Client: How does a binder grip a site where exposed strand backbone needs hydrogen bonds, while greasy side chains lie among charged ones? My target is the large ribosomal RNA subunit accumulation protein YceD from Sphaerotilaceae.

Target sequence: MKAELNWKPERLDVEAFAKQGARLAGEWPASELTRWVESNLPDQALVPVQWTLTGEWRKSVGAAPEVWLHLDVGAAARLCCQRCLQAFEQQIRFERAFRFVRDEATALELDPEAEEDLLVLSRSFDARELVEDELLLALPIVPMHDDCEPPPIPQGEPEPEQQAEVKPNPFAVLAALRAEPKK

Starting nanobody: QVQLVESGGGMVQPGGSLRLSCAASGFTFSDYGMSWVRRAPGKGPEWVSTIAVRFRFPSYADSVKGRFTISRDNAKNTLYLQMNSLKPEDTALYYCTASEPVGGYVYLDGPLYWGQGTQVTVSS

This is the structural model for those sequences.
Amino acid sequence: MKAELNWKPERLDVEAFAKQGARLAGEWPASELTRWVESNLPDQALVPVQWTLTGEWRKSVGAAPEVWLHLDVGAAARLCCQRCLQAFEQQIRFERAFRFVRDEATALELDPEAEEDLLVLSRSFDARELVEDELLLALPIVPMHDDCEPPPIPQGEPEPEQQAEVKPNPFAVLAALRAEPKK
Amino acid sequence: QVQLVESGGGMVQPGGSLRLSCAASGFTFSDYGMSWVRRAPGKGPEWVSTIAVRFRFPSYADSVKGRFTISRDNAKNTLYLQMNSLKPEDTALYYCTASEPVGGYVYLDGPLYWGQGTQVTVSS
């Protein structure tokens, strides 16, 4: 039966997805994730973002069923190491779970006690935007790769061109945008 | 004709290992998402693992994470499942499945093609 094979992550009916116990996997070219692209060094082409979405209709004895959406995301970020100042690739892999509730009032009522992230149900939920939001949150504020050393301090150089000149690292600005988004 | 032929099943003691293989033919193997699905006695199908066309990171059911490893060899048209630290609850008929991408996505909740399965039995 091909019913329900038409799931679209950018306009997902999460309740229906969860009721079916559906799973959808795919890759997005980085170009479809504009904020992700802008948060990475442009020194190399970005690999596609890998994702899996899983719906769960969680039943329990004596309670109403809960609607859950599970993310499993893999990506590779191009970042500037803040220790050695070289470009490097940071692997990003995470799993997240979100519980969907009927309305904002229910979310506010549950939020003080909930350990999970709560979202409001929509028949056309943008899971691609959610994955991009989570990718941006997964970026390190201070990127550093393993096993590197700071560059040597120039002997007899009174002007530390790489560090004392107050020009923001363009890529640190992109990482700061992730941490403090402006609307 | 699409054919998926699983092999490598058998009997093993708890804590043991097995490697399943799935030989594929009748389609362009490298274009398809591949999965393992198992069916324990008296139960419905349970998804185990998926490796899609361009995934860098295969996905796994929680019950097998850290113990099972899926891989594919596109040159040999073969899908693999390395199963380590096997438990009695892993006892099942294991199926290889193939999913054709639709609109750039792999739809995993309704695989299009199935093999006949290979039996894995974990008991003392």

Consultant: It has to cover nonpolar surface without leaving polar groups unpaired. Here the nanobody's CDR2 loop lies against target Q50 and R93, and its CDR3 runs along the target strand from R23 to A25. Numbering is sequential along each chain, not by an antibody scheme. All structures and outcomes here come from computation, not measurement.

Client: Take each binder swap against the parent sequence, the best design so far. Does F57->N in CDR2 reduce the hold on the target?

Consultant: Yes, the predicted hold is reduced. F57 rests against target Q50, G74 and R93, and its backbone hydrogen-bonds to Q50. Asparagine gives no reliable pose, perhaps because it cannot cover that surface.

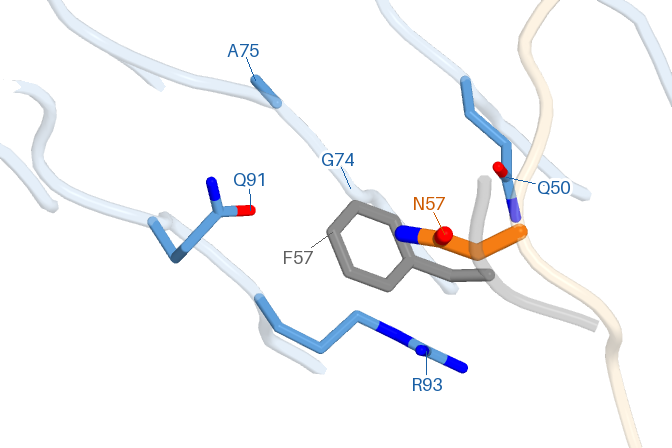
F57->N overlaid on the parent pose near target Q50, G74 and R93, with the old side chain gray, the new one orange and target residues blue. Each close-up shows one of several predicted models, with close polar atoms joined by dashes; the discussion ignores those that don't recur across predictions.

Client: Is L108->Y in CDR3 likely to make the binder stickier?

Consultant: No, likely less sticky. L108 pairs backbone to backbone with target R23 and leans against it. Tyrosine leaves the placement uncertain; its ring may be too bulky here.

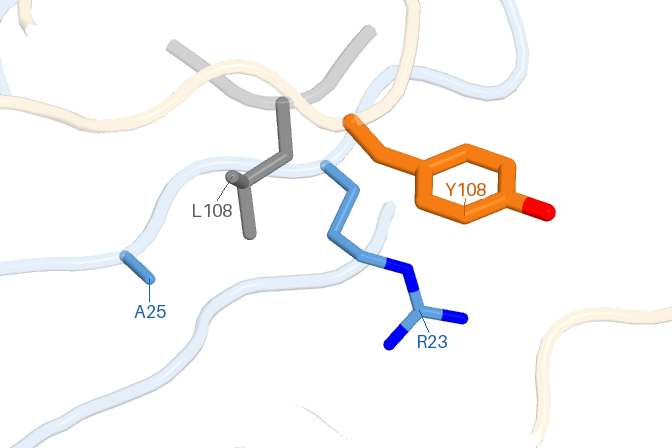
L108->Y beside target R23 and A25.

Client: True or false: F57->E makes a weaker binder.

Consultant: True, it is predicted to be weaker. No dependable pose remains. Like asparagine, glutamate probably lacks the broad nonpolar face needed, and its charge apparently cannot compensate, even near target R93.

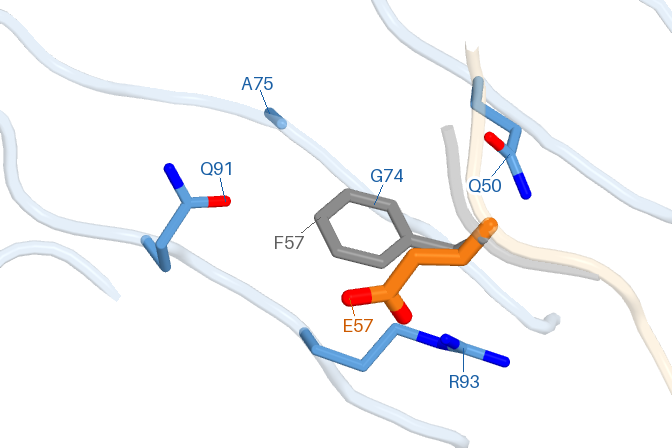
F57->E overlaid on the parent pose near target Q50, G74 and R93.

Client: Does D109->L in CDR3 undermine what the parent sequence does well?

Consultant: Yes, in the predictions it does. D109 touches target A22, whereas the leucine variant cannot be placed reliably. That contact alone does not explain the preference for aspartate.

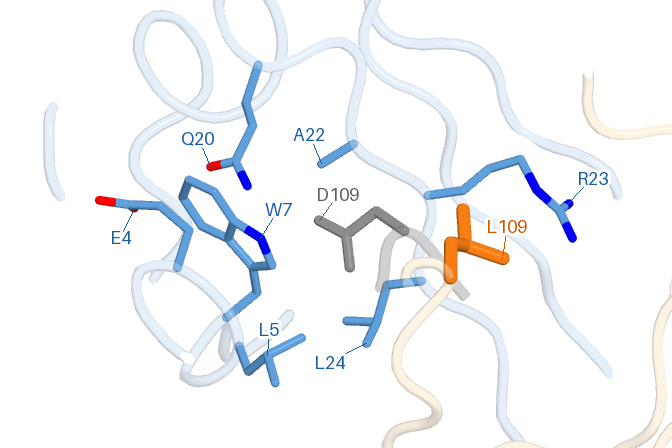
D109->L overlaid on the parent pose near target A22 and R23.

Client: Predict the consequence of Y105->R in CDR3 for target engagement.

Consultant: Probably weaker engagement. Y105 nestles against target P9, L24 and W51. Arginine yields no trustworthy pose, plausibly because it brings charge into a nonpolar patch.

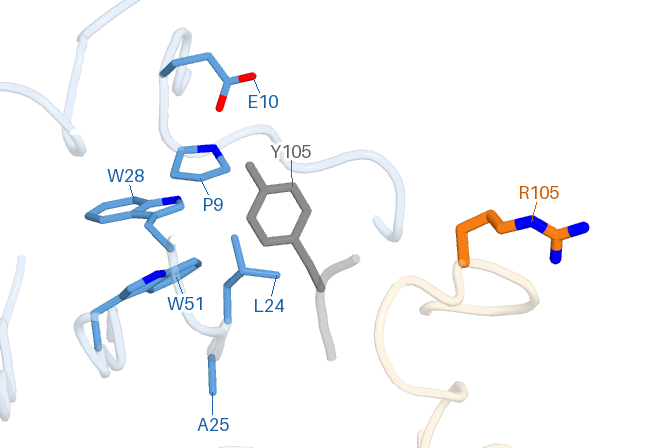
Y105->R overlaid on the parent pose near target P9, L24 and W51.

Client: Do R54->T, F57->S and P58->T together in CDR2 reduce the hold?

Consultant: Yes, the modelled hold is reduced. In the parent sequence, R54 forms a salt bridge with target E27, F57 covers target G74, and the P58 backbone bonds to target R93. The variant's pose is uncertain, and no single swap can be blamed.

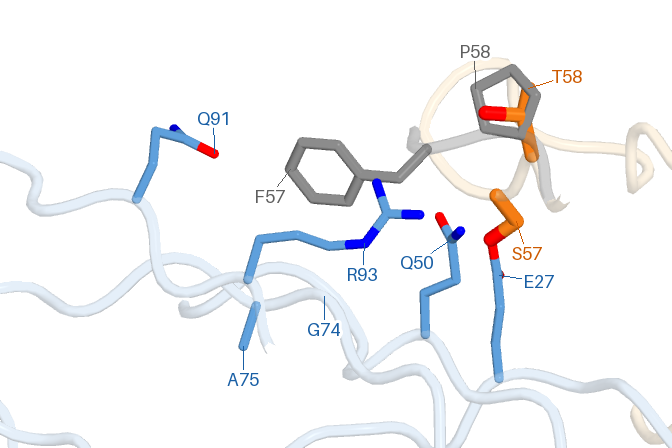
F57->S and P58->T overlaid on the parent pose near target E27, Q50 and R93.

Client: Is R56->P in CDR2 likely to make it stickier?

Consultant: No, likely less sticky. R56 touches target V47, pairs with E89 and bonds through its backbone to Q50. Proline gives no convincing pose; its rigid ring and missing amide hydrogen may disturb the loop.

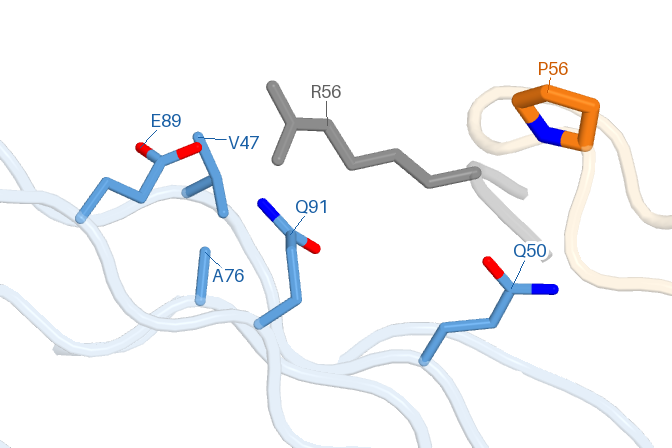
R56->P near target V47, Q50 and E89.

Client: True or false: V106->Y in CDR3 makes a weaker binder.

Consultant: False, it is predicted to be stronger, and Y106 joins the parent sequence. Tyrosine keeps valine's backbone bond with target A25 and also lies against that residue, possibly shielding the pairing. Binder R54 gains contact with target P48, while binder F55 leaves target A25, G26 and Q50.

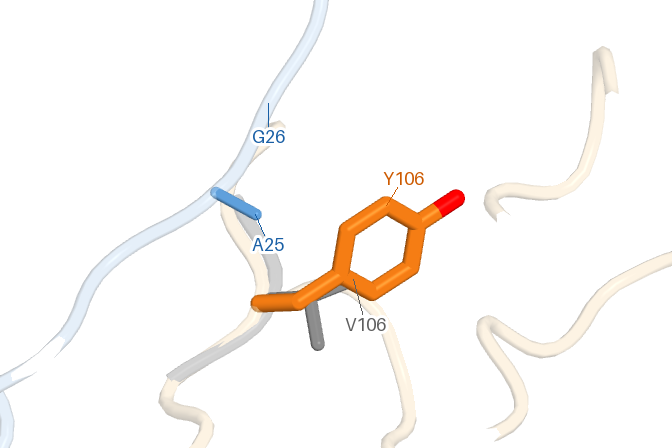
V106->Y beside target A25 and G26.

Client: Does D109->M undermine this parent sequence?

Consultant: Yes, predicted binding suffers badly. Aspartate sits against target A22, while methionine leaves no credible pose. Two greasy replacements have now lost ground, suggesting a need for something small or polar.

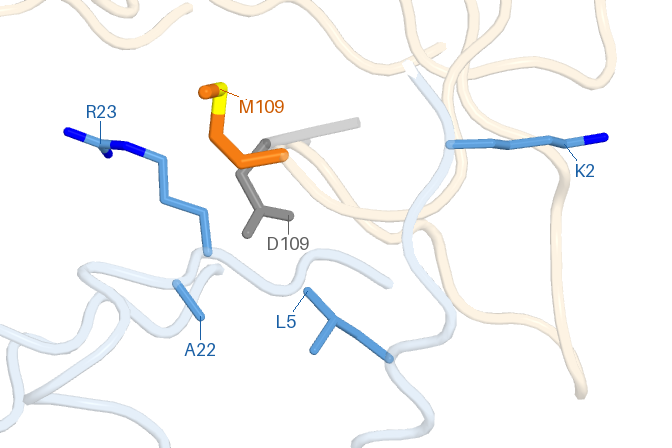
D109->M near target K2, A22 and R23.

Client: Predict the consequence of L112->D in CDR3.

Consultant: Probably stronger engagement, so D112 is carried forward. Neither residue touches the target steadily, and binder R54 loses its salt bridge to target E27 and its backbone bond to Q50. The contacts do not explain the gain.

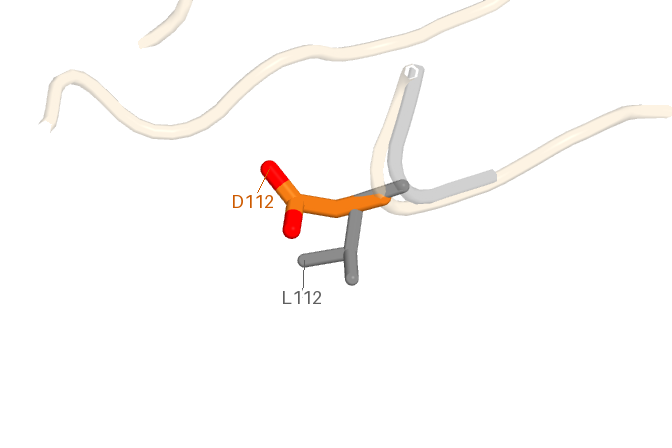
L112->D, with no target residue close enough to draw.

Client: Does Y107->M in CDR3 reduce the hold?

Consultant: No, the predicted hold is about the same, and the parent sequence stays. Methionine keeps contact with target W7 and L24 but gives up L5, N6 and a hydrogen bond to the W7 backbone. Binder R54 regains its bridge to target E27, while the F57 backbone loses its bond to target Q50, so the changes may offset each other.

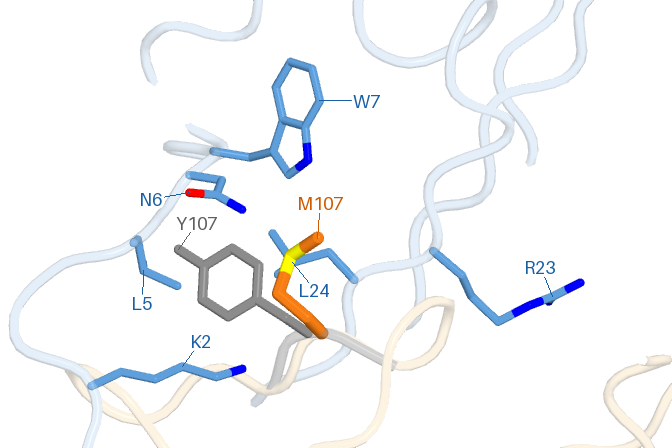
Y107->M near target L5, N6, W7 and L24.

Client: Is R54->K likely to make it stickier?

Consultant: Yes, likely stickier, and K54 is kept. Arginine touches target V47 and P48 and bonds through its backbone to E27; lysine only grazes E27. Binder R56 gains target V47, while binder F57 loses target A75. Lysine may leave its neighbours more room, though the contacts give no clear reason.

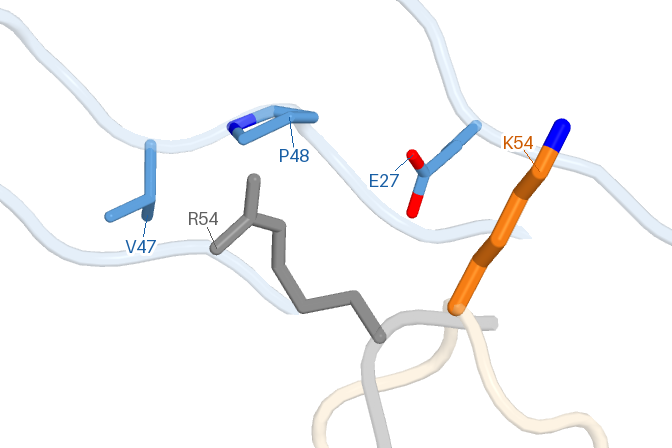
R54->K near target E27, V47 and P48.

Client: True or false: P58->T alone makes a weaker binder.

Consultant: True, it is predicted to be far weaker. Proline now only brushes target R93, whereas threonine's backbone bonds to it. But the pose shifts: binder F55 replaces R56 against target V47, and binder Y107 and D109 lose target N6 and A22 respectively. The new bond may not repay that rearrangement.

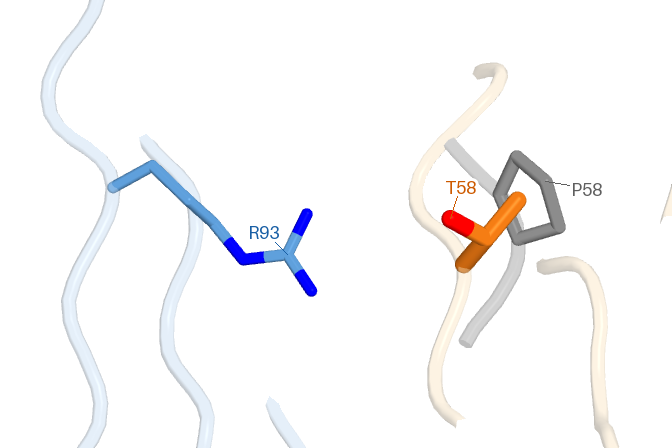
P58->T beside target R93.

Client: Do F57->S, Y106->V and D109->M together undermine the parent sequence?

Consultant: Yes, severely, by prediction. They replace the residues lying against target G74, A25 and A22, and no reliable pose emerges. D109->M is very costly alone, but this round cannot apportion the damage.

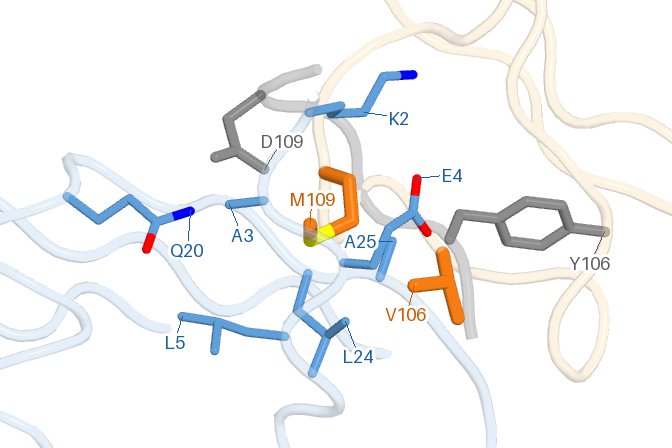
D109->M and Y106->V overlaid on the parent pose near target K2, L5, L24 and A25.

Client: Predict the consequence of Y107->L.

Consultant: Probably little change in engagement, so Y107 stays. Leucine retains target L24 but loses the contacts and hydrogen bonds with N6 and W7. New bonds from binder G104 and Y105 to the target backbone at E27 and W7 may compensate.

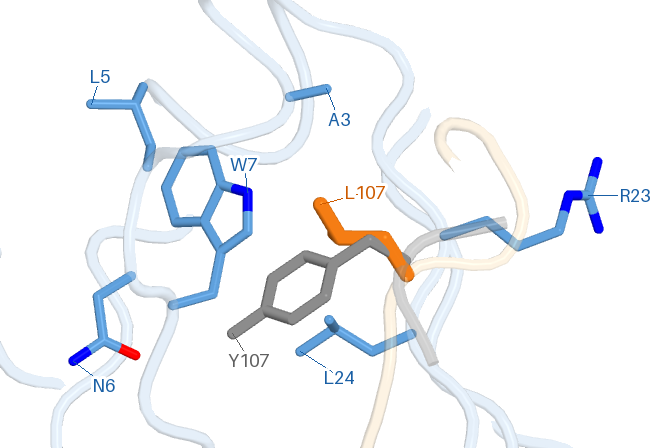
Y107->L near target N6, W7 and L24.

Client: Do Y105->L, P111->Y and D112->Q in CDR3 reduce the hold?

Consultant: Yes, the expected hold is greatly reduced. In the parent sequence, Y105 covers its nonpolar patch and hydrogen-bonds to target W28, P111 skims target K2, and D112 now forms a salt bridge with K2. The variant has no settled placement. Losing the ring or the charge could matter, but neither is isolated.

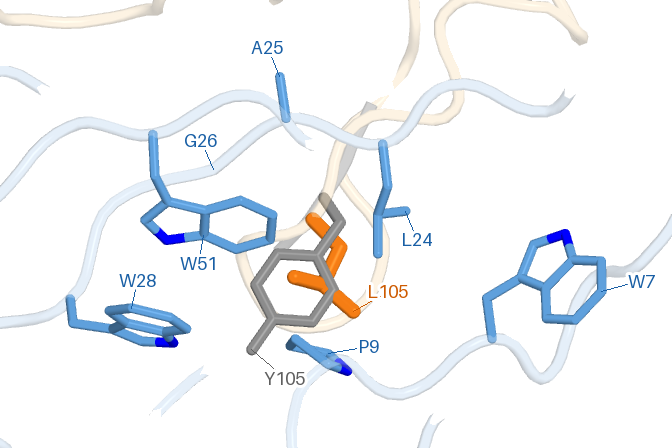
Y105->L near target P9, L24, W28 and W51.

Client: Is L108->V likely to make it stickier?

Consultant: No, likely less sticky. Valine keeps the backbone pairing and contact with target R23 but no longer reaches A25. Binder F57 gains target A75, and binder R56 loses target V47. Since tyrosine also fares worse, leucine's intermediate size seems to fit.

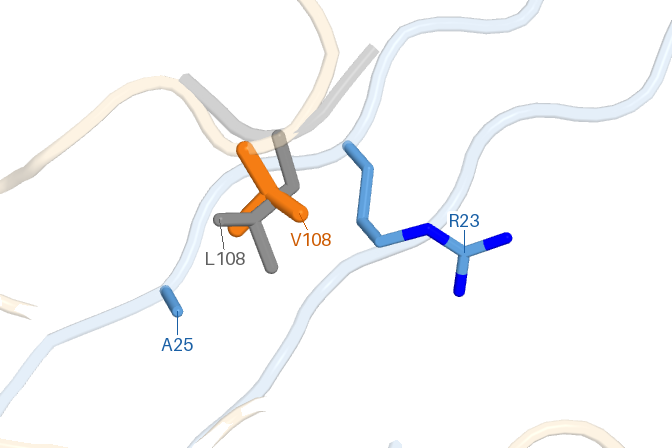
L108->V beside target R23 and A25.

Client: True or false: R56->N, P58->T and Y107->M together make a weaker binder.

Consultant: False, it is predicted to be far stronger, and all three are kept. N56 has no steady contact, giving up arginine's links to target V47, Q50, E89 and Q91. The T58 backbone bonds to target R93, and M107 touches target N6, W7 and L24 without tyrosine's hydrogen bonds. Binder F55 gains target V47 and P48, and binder F57 gains target W51, so the rings may seat better. No swap earns the credit alone: separately, P58->T is far worse and Y107->M about neutral.

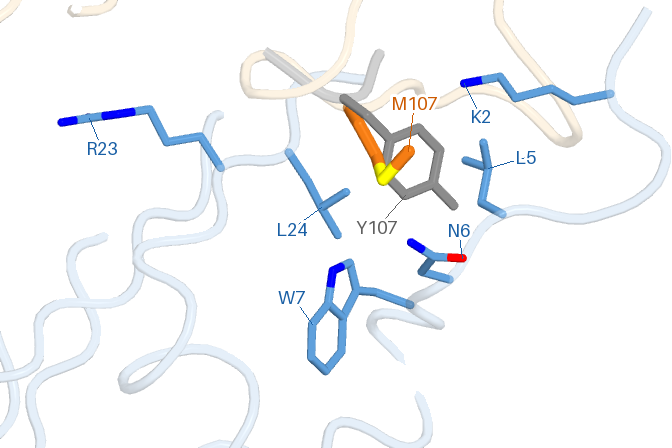
Y107->M near target N6, W7 and L24.

Client: Which design ranks best overall?

Consultant: That one, with a confidently modelled interface and predicted binding far better than the start. It carries R54->K, R56->N, P58->T, V106->Y, Y107->M and L112->D.

Final sequence: QVQLVESGGGMVQPGGSLRLSCAASGFTFSDYGMSWVRRAPGKGPEWVSTIAVKFNFTSYADSVKGRFTISRDNAKNTLYLQMNSLKPEDTALYYCTASEPVGGYYMLDGPDYWGQGTQVTVSS

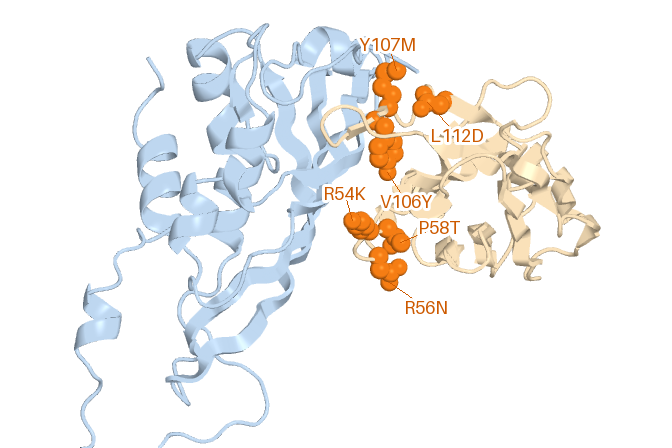
The whole final complex, with the target pale blue, the binder pale orange and side chains that differ from the start as orange spheres.

Client: What does this target want from a binder?

Consultant: The predictions favor a CDR3 whose backbone at G104, Y106 and L108 pairs with target E27, A25 and R23. Around that pairing they favor tyrosine at 105 against target P9, L24 and W51, tyrosine at 106 over target A25, and leucine at 108. Binder position 107 accepts tyrosine, methionine or leucine. Aspartate suits 109, where it finally bonds to the target R23 backbone, and 112, opposite target K2.

In CDR2 they favor aromatic contact, with F55 against target V47 and P48, and F57 across target Q50, W51, G74 and R93. Lysine is preferred to arginine at 54, while T58 is favored only in combination with N56 and M107. In the framework, W47 touches target R23 and K65 pairs with target E95, though neither is varied.

They disfavor polar replacements for F57, arginine at 105, greasy residues at 109, proline at 56, and tyrosine or valine at 108. They also caution against judging a swap by one added hydrogen bond, because its effect can depend on how the rest of the loop sits.